# Nanobody edits against an isochorismatase-like protein from Desulfitibacter

The target is an isochorismatase-like domain-containing protein from Desulfitibacter: MIIVNCINKYFDLNGEKYLGNNCQQVIRNIREKLIIARKVGNPVIYVNDGMPQPKTKRQKFNNAVKEELELLAGESVIYTDTISSFYNTSLEMELDRKNINEIILVGAHTNTTIFFTAVEARIRGLSVIAFEECIISNDKIAHAVFINQMVKNHGIEVF

The starting nanobody (VHH), numbered sequentially rather than by an antibody scheme: QVQLQESGGGLVEAGGSLRLSCLGSGLVSRINRTGWFRQAPGKEREFVASILWFDPRTNYADSVKGRFTISRDNAKNTVYLQMSSLKPEDTAVYYCAGRLSRNNYVWGQGTQVTVSS

The two are predicted to dock like this:
Amino acid sequence: MIIVNCINKYFDLNGEKYLGNNCQQVIRNIREKLIIARKVGNPVIYVNDGMPQPKTKRQKFNNAVKEELELLAGESVIYTDTISSFYNTSLEMELDRKNINEIILVGAHTNTTIFFTAVEARIRGLSVIAFEECIISNDKIAHAVFINQMVKNHGIEVF
Amino acid sequence: QVQLQESGGGLVEAGGSLRLSCLGSGLVSRINRTGWFRQAPGKEREFVASILWFDPRTNYADSVKGRFTISRDNAKNTVYLQMSSLKPEDTAVYYCAGRLSRNNYVWGQGTQVTVSS
Repeated sequence: MIIVNCINKYFDLNGEKYLGNNCQQVIRNIREKLIIARKVGNPVIYVNDGMPQPKTKRQKFNNAVKEELELLAGESVIYTDTISSFYNTSLEMELDRKNINEIILVGAHTNTTIFFTAVEARIRGLSVIAFEECIISNDKIAHAVFINQMVKNHGIEVF
Repeated sequence: QVQLQESGGGLVEAGGSLRLSCLGSGLVSRINRTGWFRQAPGKEREFVASILWFDPRTNYADSVKGRFTISRDNAKNTVYLQMSSLKPEDTAVYYCAGRLSRNNYVWGQGTQVTVSS
């Protein structure tokens, strides 16, 4: 399971780029799947576009993972400065080392980092699963359009 | 390495019930979907049902909808197929399959189900 940008910046009411009222339900939906993934020993990887070493209280808050999705020991955190979780990161190496051939993507944003990461995973020969209730965008039209593109043109299974 | 073992097959009268089990061992944590397929004598292997490990969503072949129920027990690494209202045309070898990736499956050995009229 790859958890993308489930940080307070986007998912907390006080986050600087809060995605809106649907965030709490999306976090609950992700938490339900995360609990199952941990129970069965499915590897969990966090991908965040935040600062690796935040300095101020405000930066620490915005870059922290949403409390309901608190990282456990042995789970990886990857930091990215692009809309690709693969570009210039250790993600591909970690997936290979863990013998992962199919990924589950959850988080934000449907039309940017989720979409780009999903397509790049497919290019690398990985299978991709997403759940519509576990991905979110600040643009509801883009959310619907990009889900359709993932399914119709990129061989991504969205449930 | 993932291994799957089916059990629960046998002979049953038409209208009867059976429950098949698929026990997973090894790296079962790399499988996100498990399904049941069947092959009748002289026919191609056909899809019966599938279930996701992280979601309650299930999928069924039209021929078994309302009669068969797929479920899972994550603690036991086991997927079940509850078969009810069995018909002679349900007679087949039933296979458990775990999806590793798109078009890449691990298969069990199969279990015979025979429905007498």

Every structure and outcome here comes from computation, and none from an assay.

## Variant 1: F54L

Relative to the starting design, which is our first baseline, F54L in CDR2 is predicted to strengthen the association with the target. The binder's F54 lies against target I36, A37 and V40 on a helix, along with N42 and I104. Leucine keeps I36, A37 and I104 and lets go of V40 and N42. Over in CDR3, binder R102 now rests against target G155 and hydrogen bonds to its backbone.

So the smaller side chain touches less but does better. Leucine may fit this aliphatic patch more comfortably than a rigid ring, letting the rest of the binder settle. F54L goes into the baseline.

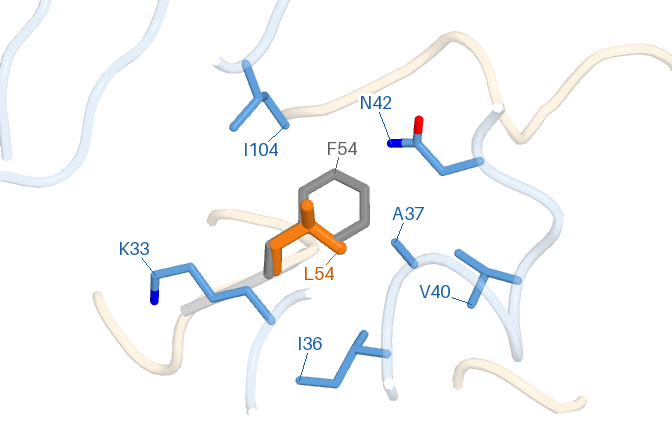
F54L among target K33, I36, A37, V40, N42 and I104, with the old side chain gray, the new one orange and the target's residues blue. These views use one predicted model apiece and draw its polar contacts as dashes; the text follows the consensus of the predictions, so the two can differ.

## Variant 2: N32S and L54N

Incorporating N32S in CDR1 and L54N in CDR2 is expected to reduce affinity sharply. The variant has no reliably placed complex, so we can only look at what it gives up. Binder N32 hydrogen bonds to target N42 and E102 and leans on I104, and serine may be too short to do the same. L54N, meanwhile, puts a polar amide where leucine meets the target's hydrophobic I36, A37 and I104. Either could be costly, and we keep neither.

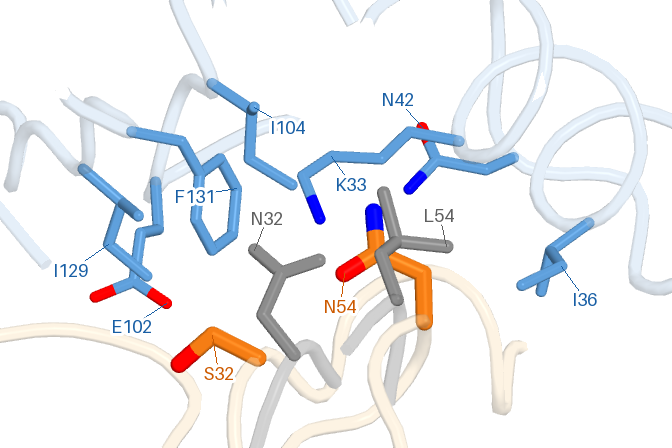
L54N and N32S laid onto the baseline pose, near target K33, I36, N42, E102 and I104.

## Variant 3: L100G and R102H

The CDR3 pair L100G and R102H is likely a major setback, with no dependable binding mode predicted. Binder L100 only grazes target N101 and E102, but glycine there could loosen the loop. Binder R102 has a backbone hydrogen bond to target S127 as well as its G155 contacts, although it sits near the like charge of target R122. Histidine would ease that repulsion at the price of reach. We can't divide the blame, and the baseline stays.

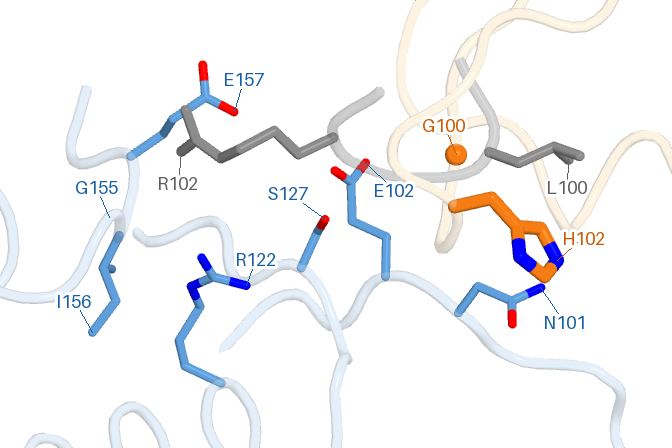
R102H and L100G laid onto the baseline pose, near target N101, E102, R122, S127 and G155.

## Variant 4: D55G and R57K

Relative to the baseline, D55G with R57K in CDR2 is predicted to weaken the association greatly, and the binder no longer finds a convincing position. The original residues face a charged pair on the target: binder D55 forms a salt bridge with K33, and binder R57 with E133. Each is also near the like-charged member of that pair, so geometry probably matters. D55 also lies against target F131, and R57 against F159.

Glycine removes the acid outright, while lysine keeps the positive charge but loses arginine's flat guanidinium group. D55G looks like the harsher edit, though this variant doesn't separate them. Both are dropped.

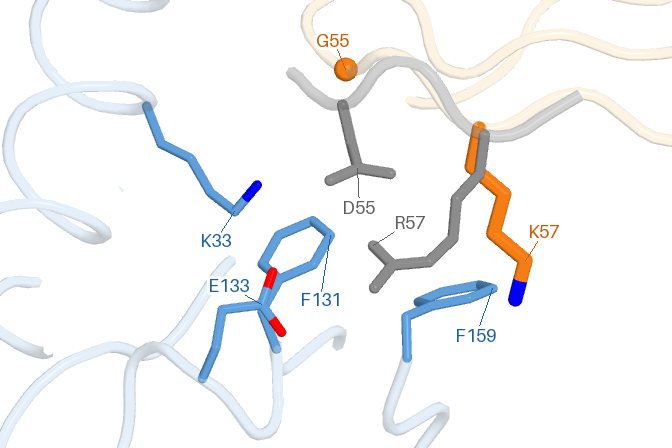
R57K and D55G laid onto the baseline pose, facing target K33, F131, E133 and F159.

## Variant 5: R30N and N103D

Incorporating R30N in CDR1 and N103D in CDR3 is expected to boost affinity. Binder R30 rests on target P43 and hydrogen bonds to the backbone of K98. Asparagine loses the proline contact but bonds to the backbone of both K98 and N99. A short, neutral amide is a sensible partner for exposed backbone at the end of a helix.

Binder position 103 has no persistent contact with the target as either asparagine or aspartate. R30N offers the visible explanation, but N103D could act through charge or loop shape. Both join the baseline.

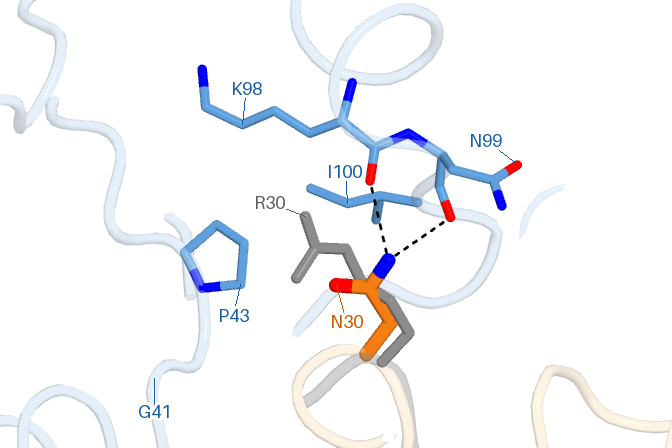
R30N beside target G41, P43, K98, N99 and I100.

## Variant 6: S29T and R102G

S29T in CDR1 with R102G in CDR3 is likely a setback for modelled binding. Threonine does what the binder's serine does, sitting against target G41 with a backbone hydrogen bond to N42. Glycine at binder 102 keeps the backbone bond to target S127 and removes the charge near R122, and the G155 contacts are already absent from this baseline's model. Binder R57 even gains a bond to the backbone of target F159.

The contacts don't explain this loss. A floppier CDR3 or an awkward branch at position 29 is possible. The baseline is unchanged.

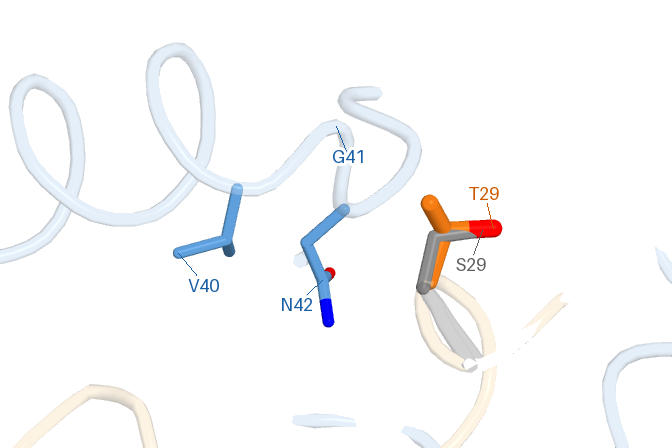
S29T next to target V40, G41 and N42.

## Variant 7: I31V and L100V

Relative to the baseline, I31V in CDR1 with L100V in CDR3 weakens the predicted association. Binder I31 just brushes target N42, and valine loses that touch. At binder 100, valine sits more firmly on target N101 than leucine does. These small shifts don't account for the result. The larger side chains may help support the binder's own loops, and both stay in place.

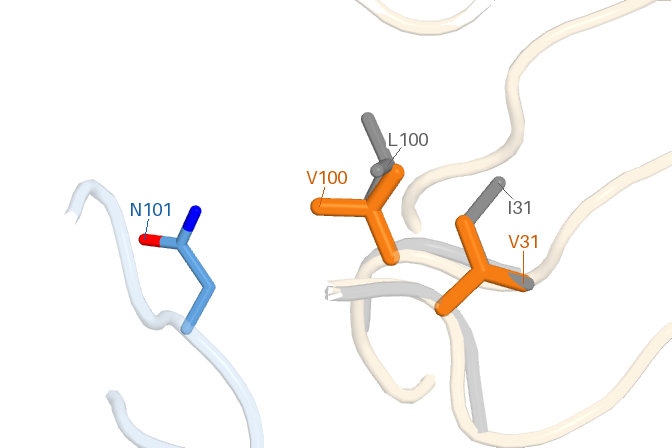
L100V and I31V, with target N101 drawn.

## Variant 8: S101H

Incorporating S101H in CDR3 is expected to reduce affinity. Binder S101 lies against target N101. Histidine leaves that partner, hydrogen bonds to the backbone of target G125 and settles against L126 and S127.

That sounds like a richer interface, which is why new contacts alone are a poor guide. Contact with target N101 may be worth more, or accommodating the ring may strain the loop. We keep serine.

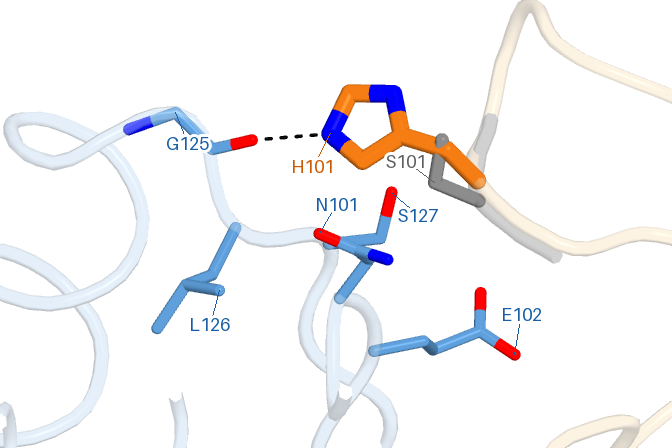
S101H near target N101, E102, G125, L126 and S127.

## Variant 9: R99M and L100N

R99M with L100N in CDR3 is likely a step backward in predicted binding. Binder R99 forms salt bridges with target E102 and E157, which lie on strands. Methionine is long but uncharged, and makes only glancing contact with E102. Binder R33 picks up a salt bridge to E102, apparently without making up the difference.

Asparagine at binder 100 skims target N101 and E102 much as leucine does. Losing a cation at this acidic patch is the natural suspect, though L100N may contribute. Neither edit is carried forward.

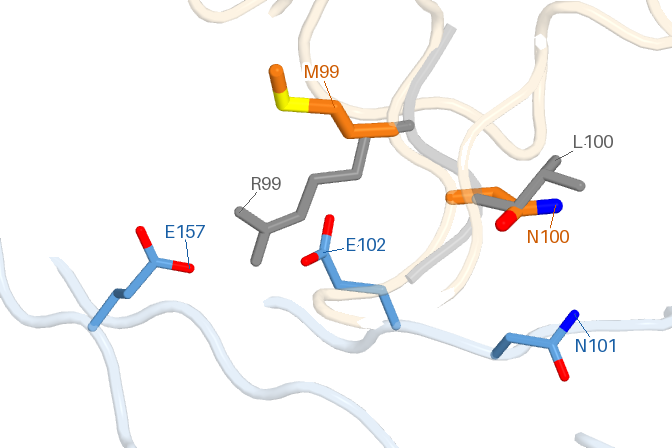
R99M and L100N opposite target N101, E102 and E157.

## Variant 10: D55V

Relative to the baseline, D55V in CDR2 is predicted to weaken the association severely, leaving no trustworthy docked arrangement. This time binder D55 changes alone. Valine might seem a good neighbor for target F131, and it removes the repulsion from E133, but it cannot form a salt bridge with K33. The inference is that aspartate's charge, perhaps along with its effect on loop shape, outweighs those benefits. D55 stays.

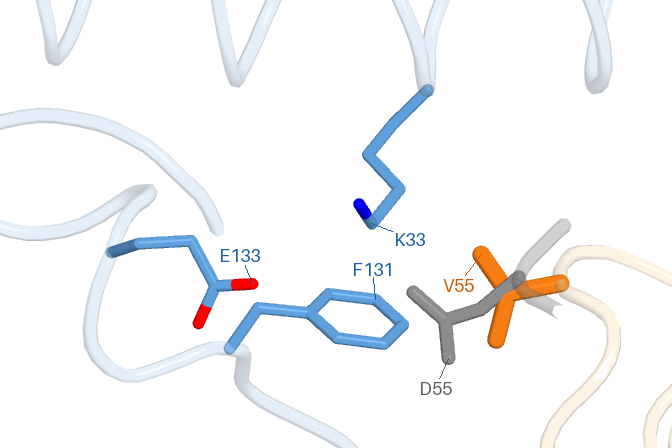
D55V beside target K33, F131 and E133.

## Variant 11: R33I

Incorporating R33I in CDR1 is expected to cut affinity drastically, and the modelled complex becomes too uncertain to read. Binder R33 makes a salt bridge with target E157. Isoleucine has neither the reach nor the charge for that, and could leave the glutamate partly buried against a hydrocarbon. Binder R99 also pairs with E157, but seemingly cannot cover for the loss. We keep R33.

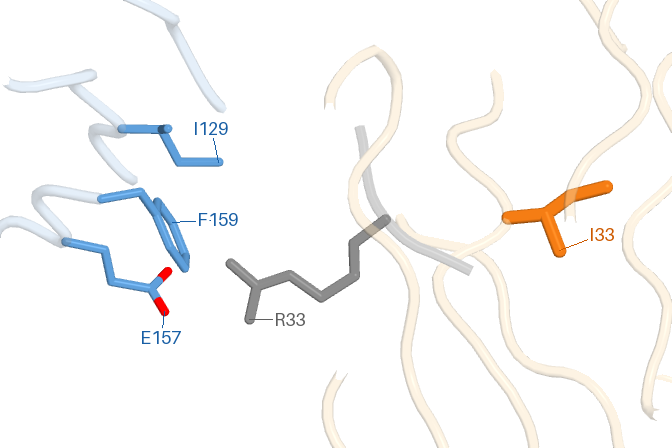
R33I laid onto the baseline pose, near target I129, E157 and F159.

## Variant 12: S29G and S101K

S29G in CDR1 with S101K in CDR3 is likely an improvement in modelled binding. Glycine gives up the serine's contact with target G41 but retains the hydrogen bond to N42, which uses the binder's backbone and needs no side chain. Lysine at binder 101 stays against target N101, unlike the histidine tried earlier. Binder N32 also adds a hydrogen bond to the backbone of target E102.

Glycine may let CDR1 seat better, and flexible lysine may suit the neighborhood of the acidic target E102, although it forms no salt bridge. The credit can't be split, and both edits enter the baseline.

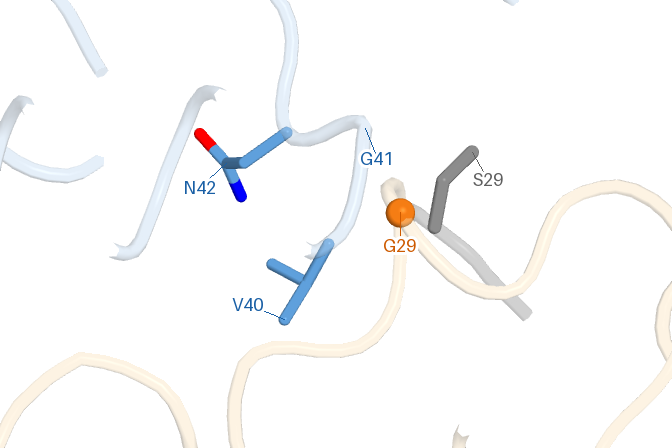
S29G next to target V40, G41 and N42.

## Variant 13: W53Y and R102T

Relative to the baseline, W53Y in CDR2 with R102T in CDR3 is predicted to weaken the association. Binder W53 lightly touches target I36 and V40, and tyrosine reaches only I36. Threonine at binder 102 keeps the backbone bond to target S127 and adds another bond to that serine, but loses the G155 contacts that arginine makes in this baseline.

Elsewhere, binder L54 gains contact with target F131, while binder N32 loses its bond to the backbone of target E102. Once more, removing the charge near target R122 brings no net benefit, though the second edit clouds the reading. The baseline holds.

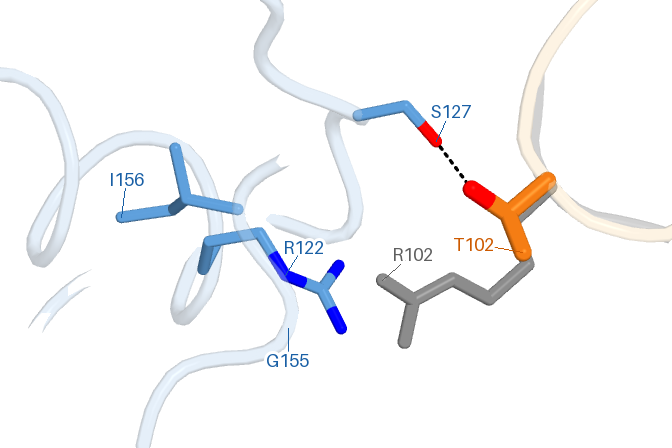
R102T near target R122, S127, G155 and I156.

## Variant 14: L54F and D55G

Incorporating L54F and D55G in CDR2 is expected to reduce affinity steeply, with no credible placement on the target. L54F undoes the favorable swap at target I36, A37 and I104, and D55G removes the salt bridge to target K33. Since the starting design docks with F54, the aspartate's loss is the more plausible cause of the collapse. Both edits are discarded.

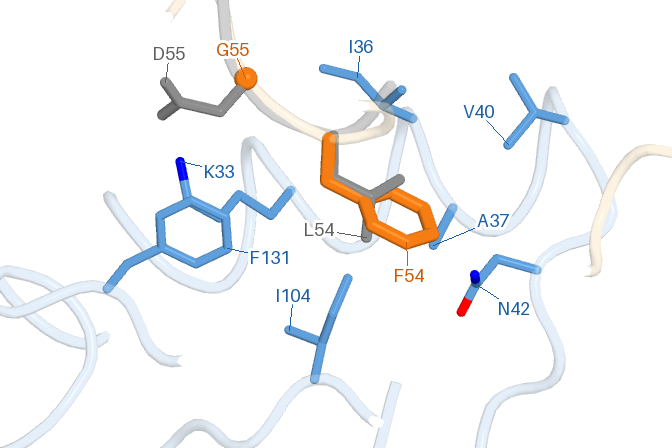
L54F and D55G laid onto the baseline pose, near target K33, I36, A37, I104 and F131.

## Variant 15: D55R and L100Y

D55R in CDR2 with L100Y in CDR3 is likely a large setback, and the predicted position is again unreliable. Arginine at binder 55 could in principle pair with target E133, but it would also face target K33 and sit close to the binder's own R57. Tyrosine adds bulk where binder L100 scarcely meets target N101 and E102. Given D55V, the charge reversal could be enough to explain the result, though it isn't isolated. The baseline stays.

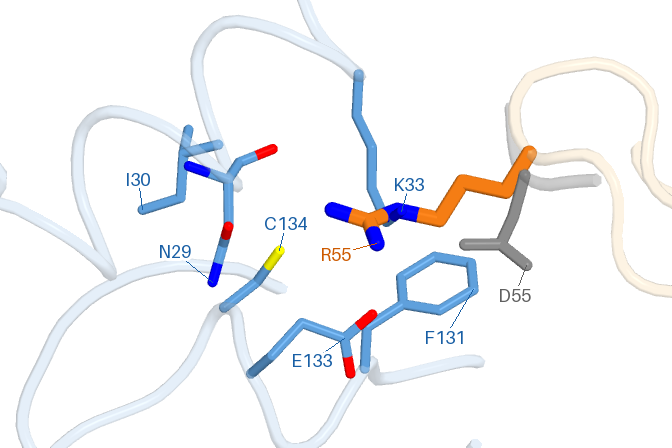
D55R laid onto the baseline pose, near target N29, I30, K33, F131 and E133.

## Variant 16: G29D and D55F

Relative to the baseline, G29D in CDR1 with D55F in CDR2 is predicted to weaken the association by a wide margin, without a well-defined complex. Aspartate adds charge and restricts the backbone where binder G29 bonds to target N42. Phenylalanine might stack on target F131, but it abandons the K33 salt bridge. This fits the other replacements of binder D55, although G29D may add to the damage. Neither is kept.

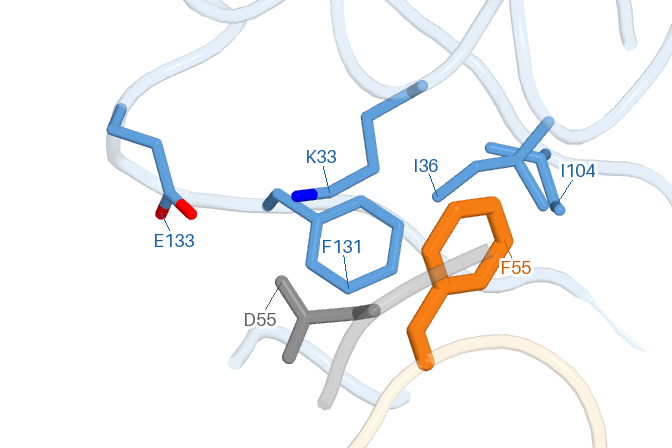
D55F among target K33, I36, I104, F131 and E133.

## The best design

The best design is variant 12, carrying S29G, R30N, F54L, S101K and N103D. It is predicted to bind far better than the start, with moderate confidence in the modelled interface.

Its sequence is: QVQLQESGGGLVEAGGSLRLSCLGSGLVGNINRTGWFRQAPGKEREFVASILWLDPRTNYADSVKGRFTISRDNAKNTVYLQMSSLKPEDTAVYYCAGRLKRDNYVWGQGTQVTVSS

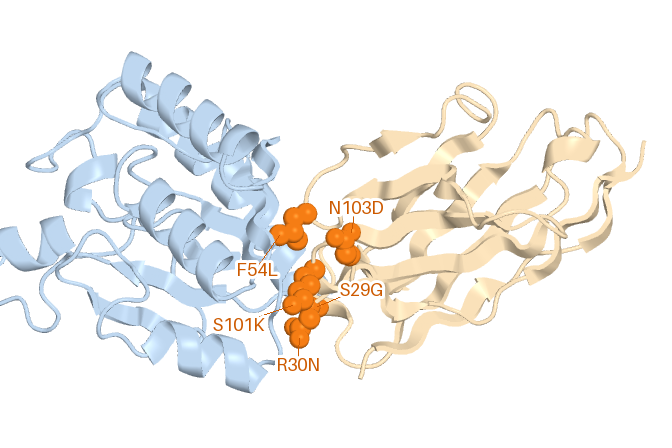
The whole final complex, with the target pale blue, the binder pale orange and the side chains that differ from the start as orange spheres.

## What this target wants from a binder

The predictions most clearly favor matched charges. Keep aspartate at binder 55 for target K33 and arginine at binder 33 for target E157, since a lone hydrophobic replacement at either is very costly. Binder R99, facing target E102 and E157, and binder R57, facing target E133, also look worth keeping, though neither is tested alone.

For the target's I36, A37 and I104, the predictions prefer leucine to phenylalanine at binder 54. Binder L52 covers target F131 and F159, and framework N74 touches target V40, but both are untested.

Along the target's loops, the favored design uses small or polar residues. Binder G29 bonds to target N42, binder N30 to the backbone of target K98 and N99, and binder N32 to target N42 and E102. In CDR3 it has a flexible K101 against target N101, and R102 at target S127 and G155. The evidence for these comes from paired edits.

The predictions argue against histidine at binder 101, and against assuming that lightly contacting residues such as binder I31, W53 and L100 are free to change. Nor do they favor removing a charge just because a like charge is nearby: every variant that replaces binder D55 or R102 fares worse than its baseline.